# Minibinder designs against a Prevotella anti-anti-sigma factor

The target was an anti-anti-sigma factor from an unclassified Prevotella, or possibly one domain of it.

Target sequence: MENDFTIRLEGTTLYIYLGYELTSQNAPELQEALQQYRSQNITKMVFDATDLVYISSLGLRVVTYTYRKFGNSPKIEFVNCDKKIHEIFEITGFTNLINFVEDKARKEQSGVTDIKLQRKLNQLHQQQIDYFAANNDVVMYQMKLGQEDDD

Starting binder sequence: SEEEEEEEEENLKKLQKLANELKDVIKNSDDEEEIYEKLDKFFTHMFKHDVPHSFDAVLSIRKEAKGNKVAQRLFKEVFQKIIIDEDFEFRSQ

Predicted starting complex, target first:
Amino acid sequence: MENDFTIRLEGTTLYIYLGYELTSQNAPELQEALQQYRSQNITKMVFDATDLVYISSLGLRVVTYTYRKFGNSPKIEFVNCDKKIHEIFEITGFTNLINFVEDKARKEQSGVTDIKLQRKLNQLHQQQIDYFAANNDVVMYQMKLGQEDDD
Amino acid sequence: SEEEEEEEEENLKKLQKLANELKDVIKNSDDEEEIYEKLDKFFTHMFKHDVPHSFDAVLSIRKEAKGNKVAQRLFKEVFQKIIIDEDFEFRSQ
Repeated sequence: MENDFTIRLEGTTLYIYLGYELTSQNAPELQEALQQYRSQNITKMVFDATDLVYISSLGLRVVTYTYRKFGNSPKIEFVNCDKKIHEIFEITGFTNLINFVEDKARKEQSGVTDIKLQRKLNQLHQQQIDYFAANNDVVMYQMKLGQEDDD
Repeated sequence: SEEEEEEEEENLKKLQKLANELKDVIKNSDDEEEIYEKLDKFFTHMFKHDVPHSFDAVLSIRKEAKGNKVAQRLFKEVFQKIIIDEDFEFRSQ
């Protein structure tokens, strides 16, 4: 699933669902999509991070692009952000510019099944294992067991 | 592709090397110039190549820096410089 994000405009607020990950695979498309709203009177951007488990450096840049290029005024909100990802934003200094909120009802309505989220988490963990194995020496096929399923 | 996988592997290996060198310096020194140089190299490589799983290394470095006030200050300073640098982040604009 390459383009997991969605964007919805209601009034002057953009609602952005981030899906499971924001990486080089989808961050450029998200940035392009957000640029299409630059001429509109957007006063708030709400990033739904309820299912977000991974962000890359390019993904982080999309957030900084939103802050800097979309104008100085839109309020930025992150909903249900994972603690590890929130810590990354803390060390950037952007936490003073971003409102992090918890929405328990949204978490309960995360009807993207636990199975889908668990599959994505397993994929991310396998990618890490593969890179560590390659980094340590010869890549071992045992490190790529059942989670390397390519038809 | 095989070339893409080999390039990603090399980028990850280099990032790990840079992270280890940086943590070693942070452990043993308060030398601002050396710490700044190592931080700059690490974050530049990380962002230039969008290295996968790089924030695990970032958090590990931050943890190492907790015992070193010079490293704590420079860590934040260099990280912010690179992620908000207009030329680095938005060259094609």

All structures and outcomes described here were computed, and none was measured in an experiment.

## The binder's loops and helix 3

The first design made the substitution p.Pro52Arg in a binder loop, where proline had only grazed target Tyr54. This form was predicted to grip the target about as tightly as the starting binder, which stayed the incumbent. Arg52 lay against Tyr54 and formed a salt bridge with target Glu21, but the pose shifted and binder His53 left target Gln128. The gains and losses may have cancelled.

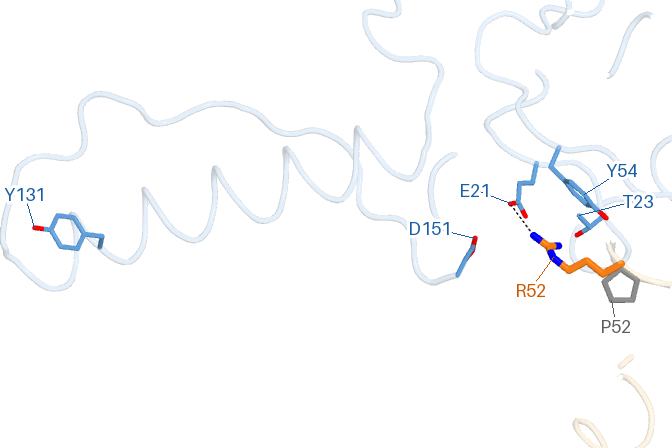
p.Pro52Arg near target Glu21, Thr23 and Tyr54, with the old side chain in gray, the new one in orange and target residues in blue. These views use one predicted model apiece and draw its polar contacts as dashes; the discussion ignores those that don't recur across predictions.

Next, p.Phe88Trp enlarged a ring in the binder's tail that rested on target Arg61. In predicted binding, it was neither a gain nor a loss. Tryptophan kept Arg61 and also reached target Leu58, so the site apparently had room for a larger ring without rewarding it.

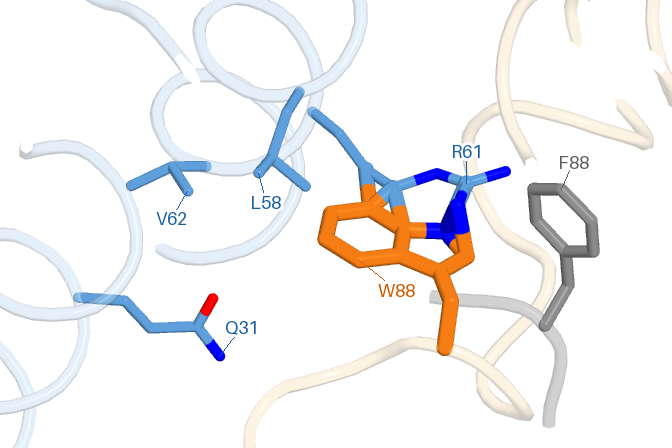
p.Phe88Trp among target Gln31, Leu58, Arg61 and Val62, with the old binder overlaid on the new pose.

The substitution p.Ser60Lys replaced a helix 3 serine with no lasting target contact. It appeared in the model to enhance binding, and the design became the incumbent. Lys60 made no lasting contact either, but binder Gln80 gained a hydrogen bond to the backbone of target Ile91, and the backbone of binder Phe88 gained one to target Arg61. Some other contacts were lost. The benefit was presumably indirect, perhaps because lysine favors a helix more than serine does.

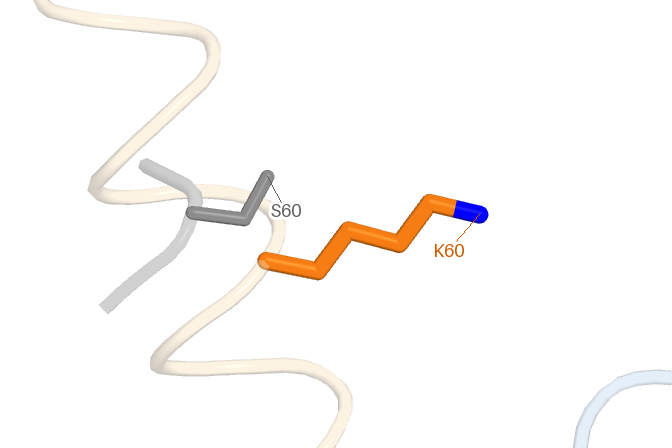
p.Ser60Lys, with no target residue close enough to draw.

In the tail, p.Phe90Leu replaced a ring lying against target Gln31, Leu58 and Val62. Predicted binding was essentially unaffected, and the incumbent stood. In a shifted pose, leucine touched target Pro28 and Leu58, suggesting that a smaller hydrophobic group could serve this patch.

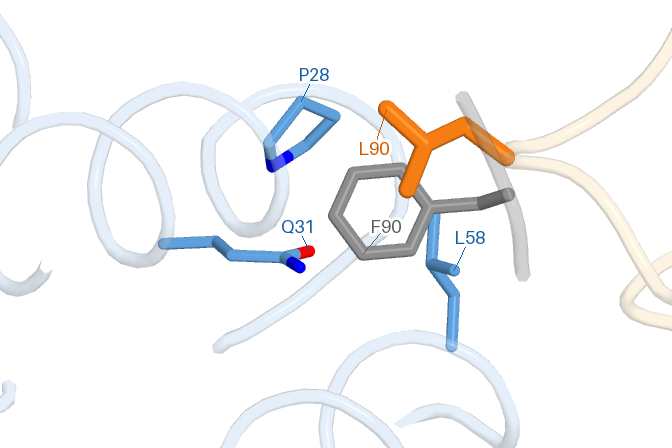
p.Phe90Leu beside target Pro28, Gln31 and Leu58, with the old binder overlaid on the new pose.

## Around target Leu60 and Ile91

In helix 4, p.Ile83Leu reshaped a side chain that touched target Leu60 and Arg61. Predicted binding moved upward, and this design became the incumbent. Leu83 kept both partners, added target Thr92 and formed a backbone hydrogen bond to Arg61. Leucine branches farther from the backbone than isoleucine, which probably suited both the helix and the shape of this patch.

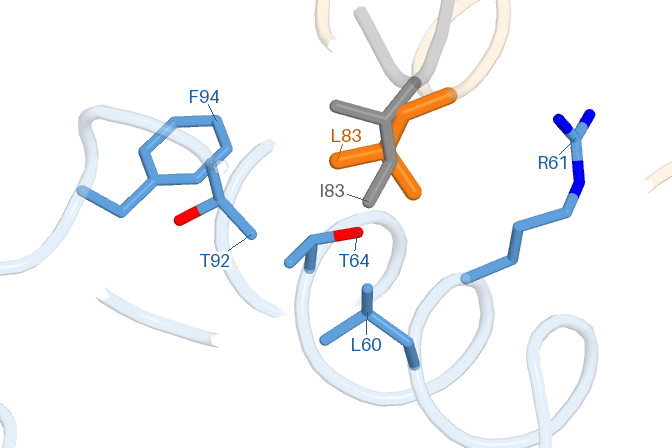
p.Ile83Leu among target Leu60, Arg61, Thr64, Thr92 and Phe94.

The substitution p.Phe55Leu removed a helix 3 ring that sat against target Ile55, Ser56, Ser57, Leu60 and Ile88. No clear effect on affinity was expected, and it was not kept. Although the pose moved, leucine reached the same residues, so hydrophobic filling seemed to matter more here than aromaticity.

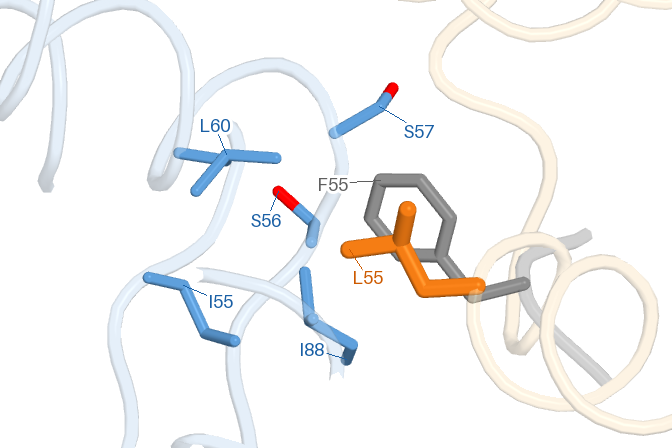
p.Phe55Leu against target Ile55, Ser56, Ser57, Leu60 and Ile88.

One design combined p.Phe47Tyr, p.Leu59Phe and p.Arg62Lys. Binder Phe47, in helix 2, had touched target Ser57 and Arg61, while in helix 3 Leu59 had met target Glu87 and Ile88, and Arg62 target Ile91. This form was predicted to grip far less tightly and was dropped. Tyr47 lost Arg61, Phe59 added Ile91 and Lys62 kept Ile91, while binder Phe79 came away from target Leu60. Extra bulk may have disturbed the central packing, but no single substitution could be blamed.

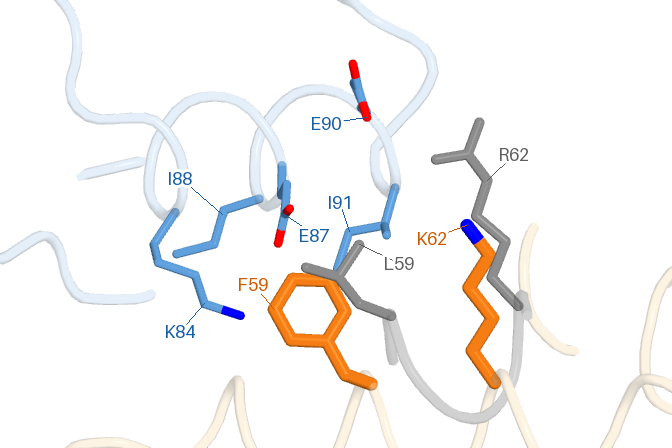
p.Leu59Phe and p.Arg62Lys facing target Lys84, Glu87, Ile88, Glu90 and Ile91.

Back in helix 4, p.Ile82Tyr changed a residue whose only contact was a backbone hydrogen bond to target Arg61. In modelled binding, it was a large step backward from the incumbent. That bond survived, but the pose shifted and binder Gln80 lost its bond to target Ile91. Neither side chain touched the target, so the bulky ring may have upset the binder's own packing.

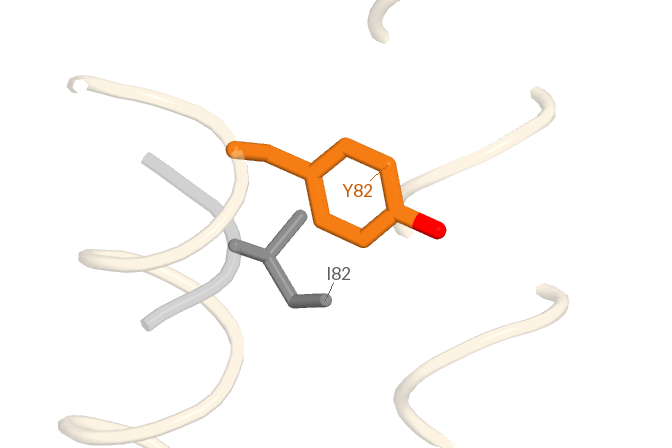
p.Ile82Tyr, with no target residue within drawing range.

## Helix 1 and the rim of the interface

The charge reversal p.Asp24Lys fell on a helix 1 residue with no persistent target contact. It appeared to leave modelled binding unaffected and was not carried forward. The pose shifted and binder Lys13 met target Asn135, but Lys24 found no steady partner, which probably explained why its charge mattered little.

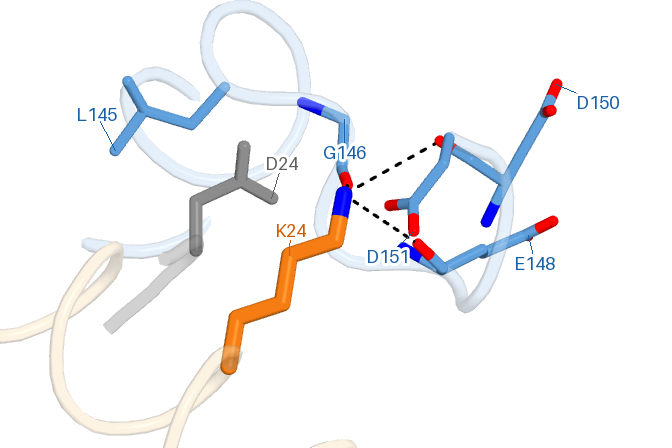
p.Asp24Lys near target Leu145, Glu148, Asp150 and Asp151.

The next design examined p.Ile84Asn, at a helix 4 residue resting on target Arg68. Predicted binding was about the same, so the incumbent remained. Asparagine hydrogen-bonded to Arg68, apparently an even trade of a nonpolar contact for a polar one.

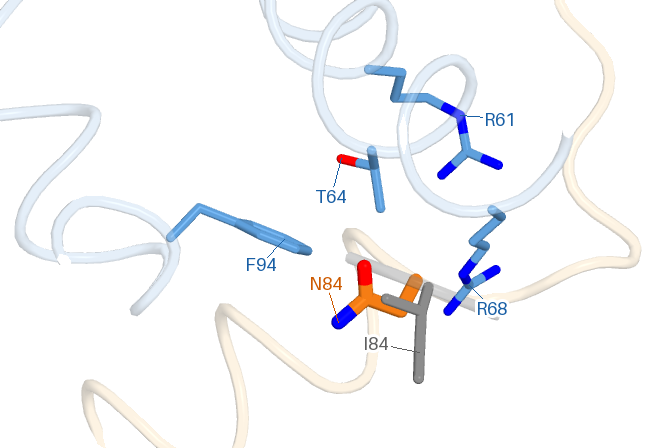
p.Ile84Asn near target Arg61, Thr64, Arg68 and Phe94.

With p.Lys23Ile, a helix 1 lysine that had no stable target contact became hydrophobic. Predicted binding went sharply downward, and the design was discarded. Ile23 had no stable contact either, yet the pose shifted, parting binder Phe55 from target Ile55 and binder Phe79 from target Leu60. Local contacts did not explain this; a β-branched residue may have altered how helix 1 sat within the binder.

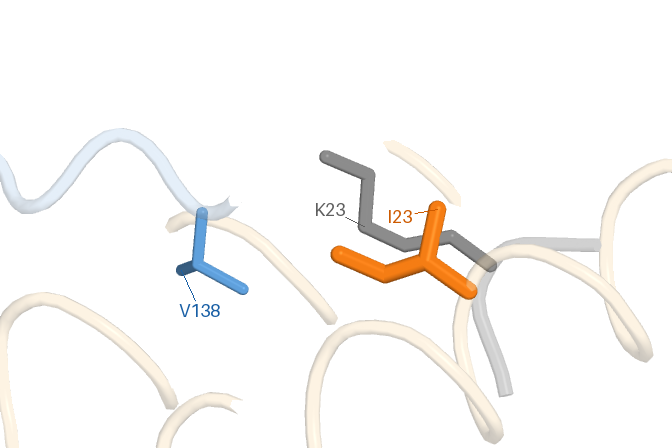
p.Lys23Ile near target Val138.

Another design joined p.Lys23Arg, p.Arg62Gly and p.Lys63His. Of the old residues, only Arg62 had a steady contact, with target Ile91. The expected effect on affinity was beneficial, and all three substitutions entered the incumbent. Arg23 stayed free of the target, while Gly62 and His63 only brushed Ile91. In the shifted pose, binder Phe79 traded target Ile91 for Phe94, and binder Lys76 reached target Gly93. Helix 4 may have seated better, although the credit could not be divided. Binder Gln80 again lost its bond to Ile91, so that bond seemed dispensable.

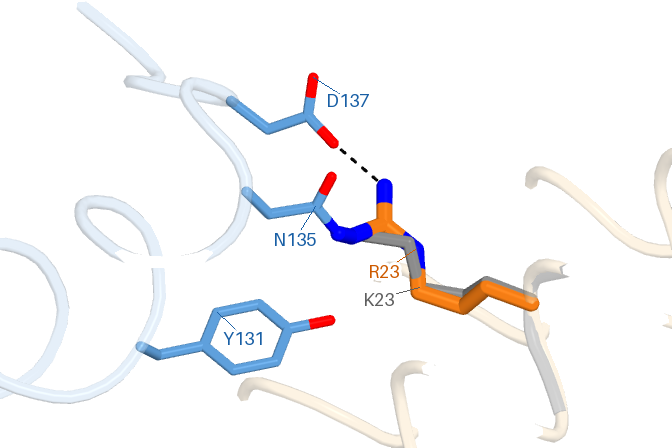
p.Lys23Arg near target Tyr131, Asn135 and Asp137, with the old binder overlaid on the new pose.

On this new background, p.Asp24Lys again replaced an aspartate with no steady partner on the target. This form was predicted to hold the target just as tightly and was not kept. The contacts were unchanged, consistent with a position outside the interface.

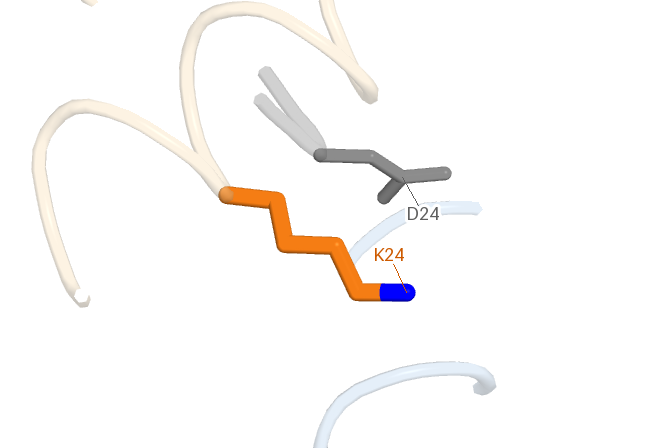
p.Asp24Lys, with no target residue near enough to show.

## The central hydrophobic patch and its flanks

In helix 4, p.Phe79Leu shrank a side chain that lay across target Leu60, Thr92 and Phe94. For predicted binding, it was a major step back, and the incumbent stood. Leu79 touched target Ile91 and Thr92 but missed Leu60 and Phe94. The pose shifted, and binder Lys76 and Gln80 both lost target Gly93. The ring's reach was probably needed to span this hydrophobic surface.

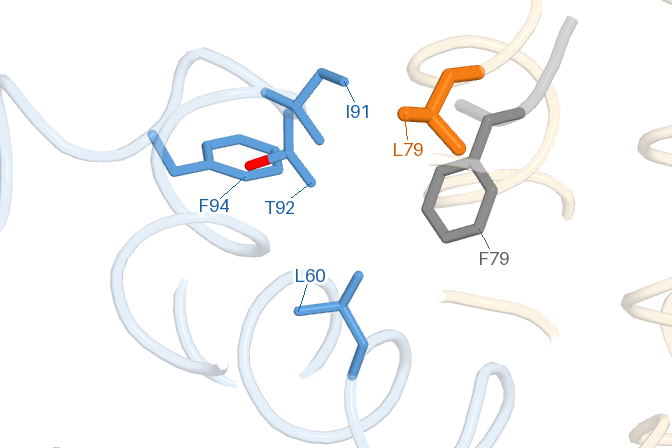
p.Phe79Leu among target Leu60, Ile91, Thr92 and Phe94.

The substitutions p.His53Gly, p.Ile82Thr and p.Ile84Asn were modelled together. Binder His53 had leaned on target Tyr54 and bonded to it through the backbone, Ile82 had no steady contact, and Ile84 touched target Tyr65. The set appeared to leave predicted binding unchanged and was not adopted. In a shifted pose, Gly53 kept the backbone bond, Thr82 stayed clear of the target, and Asn84 retained Tyr65 while bonding to target Arg68. The histidine ring seemed optional, and position 82 apparently accepted a small side chain, though compensation among the three was possible.

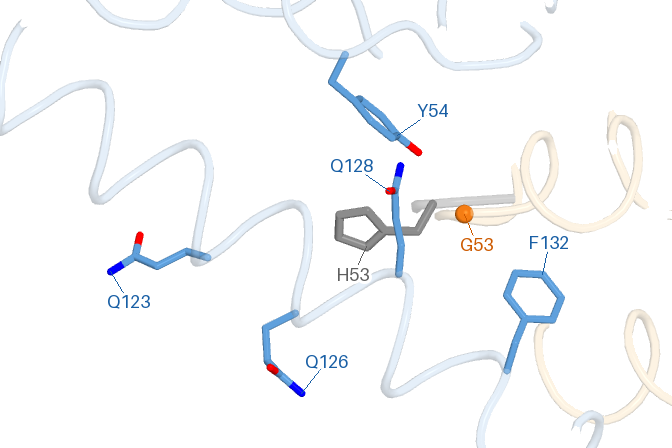
p.His53Gly near target Tyr54, Gln128 and Phe132.

A further design revisited p.Phe55Leu, where the ring now touched target Ser56, Ser57, Leu60 and Ile88. Computed binding was again unaffected, and phenylalanine stayed. Leucine kept those partners and added target Ile55 as the pose shifted, reinforcing the inference that either hydrophobic side chain fitted.

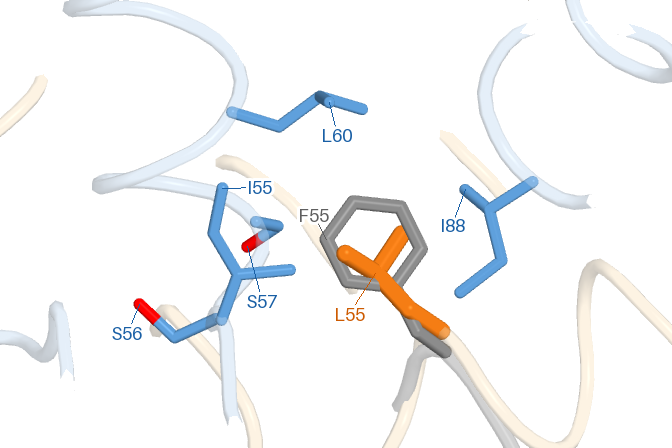
p.Phe55Leu against target Ile55, Ser56, Ser57, Leu60 and Ile88, with the old binder overlaid on the new pose.

One design carried p.Leu83Phe, p.Asp85Asn and p.Phe90Tyr. Binder Leu83 had touched target Arg61 and Phe94, and both it and Asp85 made backbone hydrogen bonds to Arg61. Binder Phe90 had covered target Ala27, Pro28, Gln31, Leu58 and Val62. Predicted binding moved downward, and the design was set aside. Both backbone bonds survived and Phe83 added target Leu60 and Tyr65, but the pose shifted, Tyr90 had no steady contact and binder Phe79 lost Phe94. A hydroxyl may have suited the largely nonpolar patch at position 90 poorly, or Phe83 may have crowded Phe79; the design could not separate these causes.

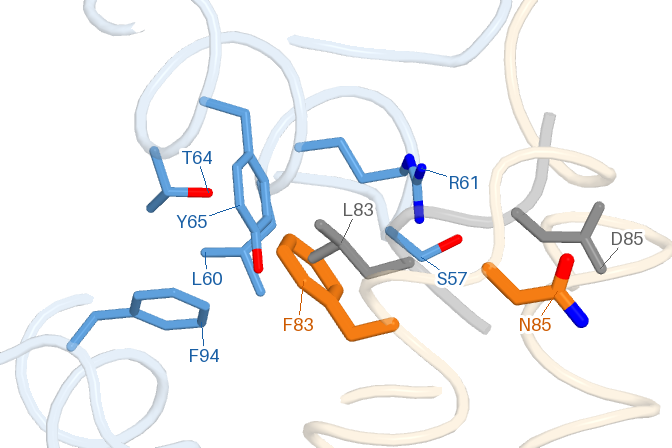
p.Leu83Phe and p.Asp85Asn near target Leu60, Arg61, Tyr65 and Phe94.

## The resulting interface

The best design carried p.Lys23Arg, p.Ser60Lys, p.Arg62Gly, p.Lys63His and p.Ile83Leu. It was predicted to bind far better than the starting binder, with a confidently modelled interface.

Final binder sequence: SEEEEEEEEENLKKLQKLANELRDVIKNSDDEEEIYEKLDKFFTHMFKHDVPHSFDAVLKIGHEAKGNKVAQRLFKEVFQKILIDEDFEFRSQ

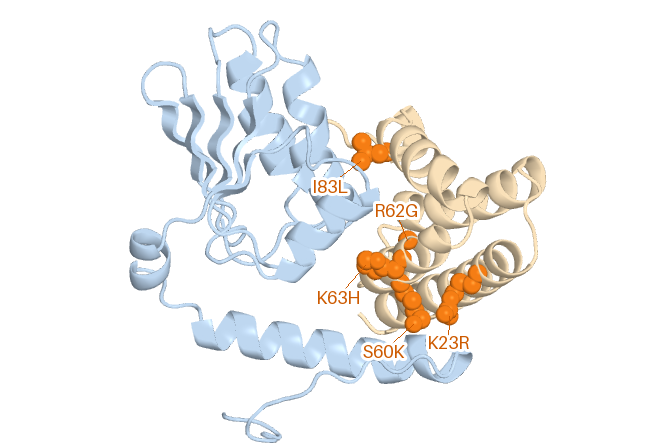
The final complex, with the target in pale blue, the binder in pale orange and side chains that differ from the start as orange spheres.

The predictions favored a hydrophobic center over target Leu60, Ile88, Thr92 and Phe94: phenylalanine at binder position 79, leucine at 83, and either at 55. In the tail, phenylalanine or leucine at 90 covered the patch around target Leu58, and either phenylalanine or tryptophan served at 88.

Polar contacts framed this center. Binder Asp50 hydrogen-bonded to target Ser24, Ser56, Ser57 and Leu58, and binder Asp56 paired with target Lys84, though neither aspartate was varied. Target Arg61 was held by the backbone of binder residues 83, 85 and 88 and by a salt bridge from Glu89. Added contacts at binder positions 52 and 88 brought no predicted gain.

Away from direct contact, the predictions favored lysine over serine at binder position 60 and a basic residue at 23, with Arg23, Gly62 and His63 supported only as a set. They argued against leucine at 79, tyrosine at 82 and isoleucine at 23, and against the combinations that put larger aromatic side chains at 47 and 59 or at 83 and 90.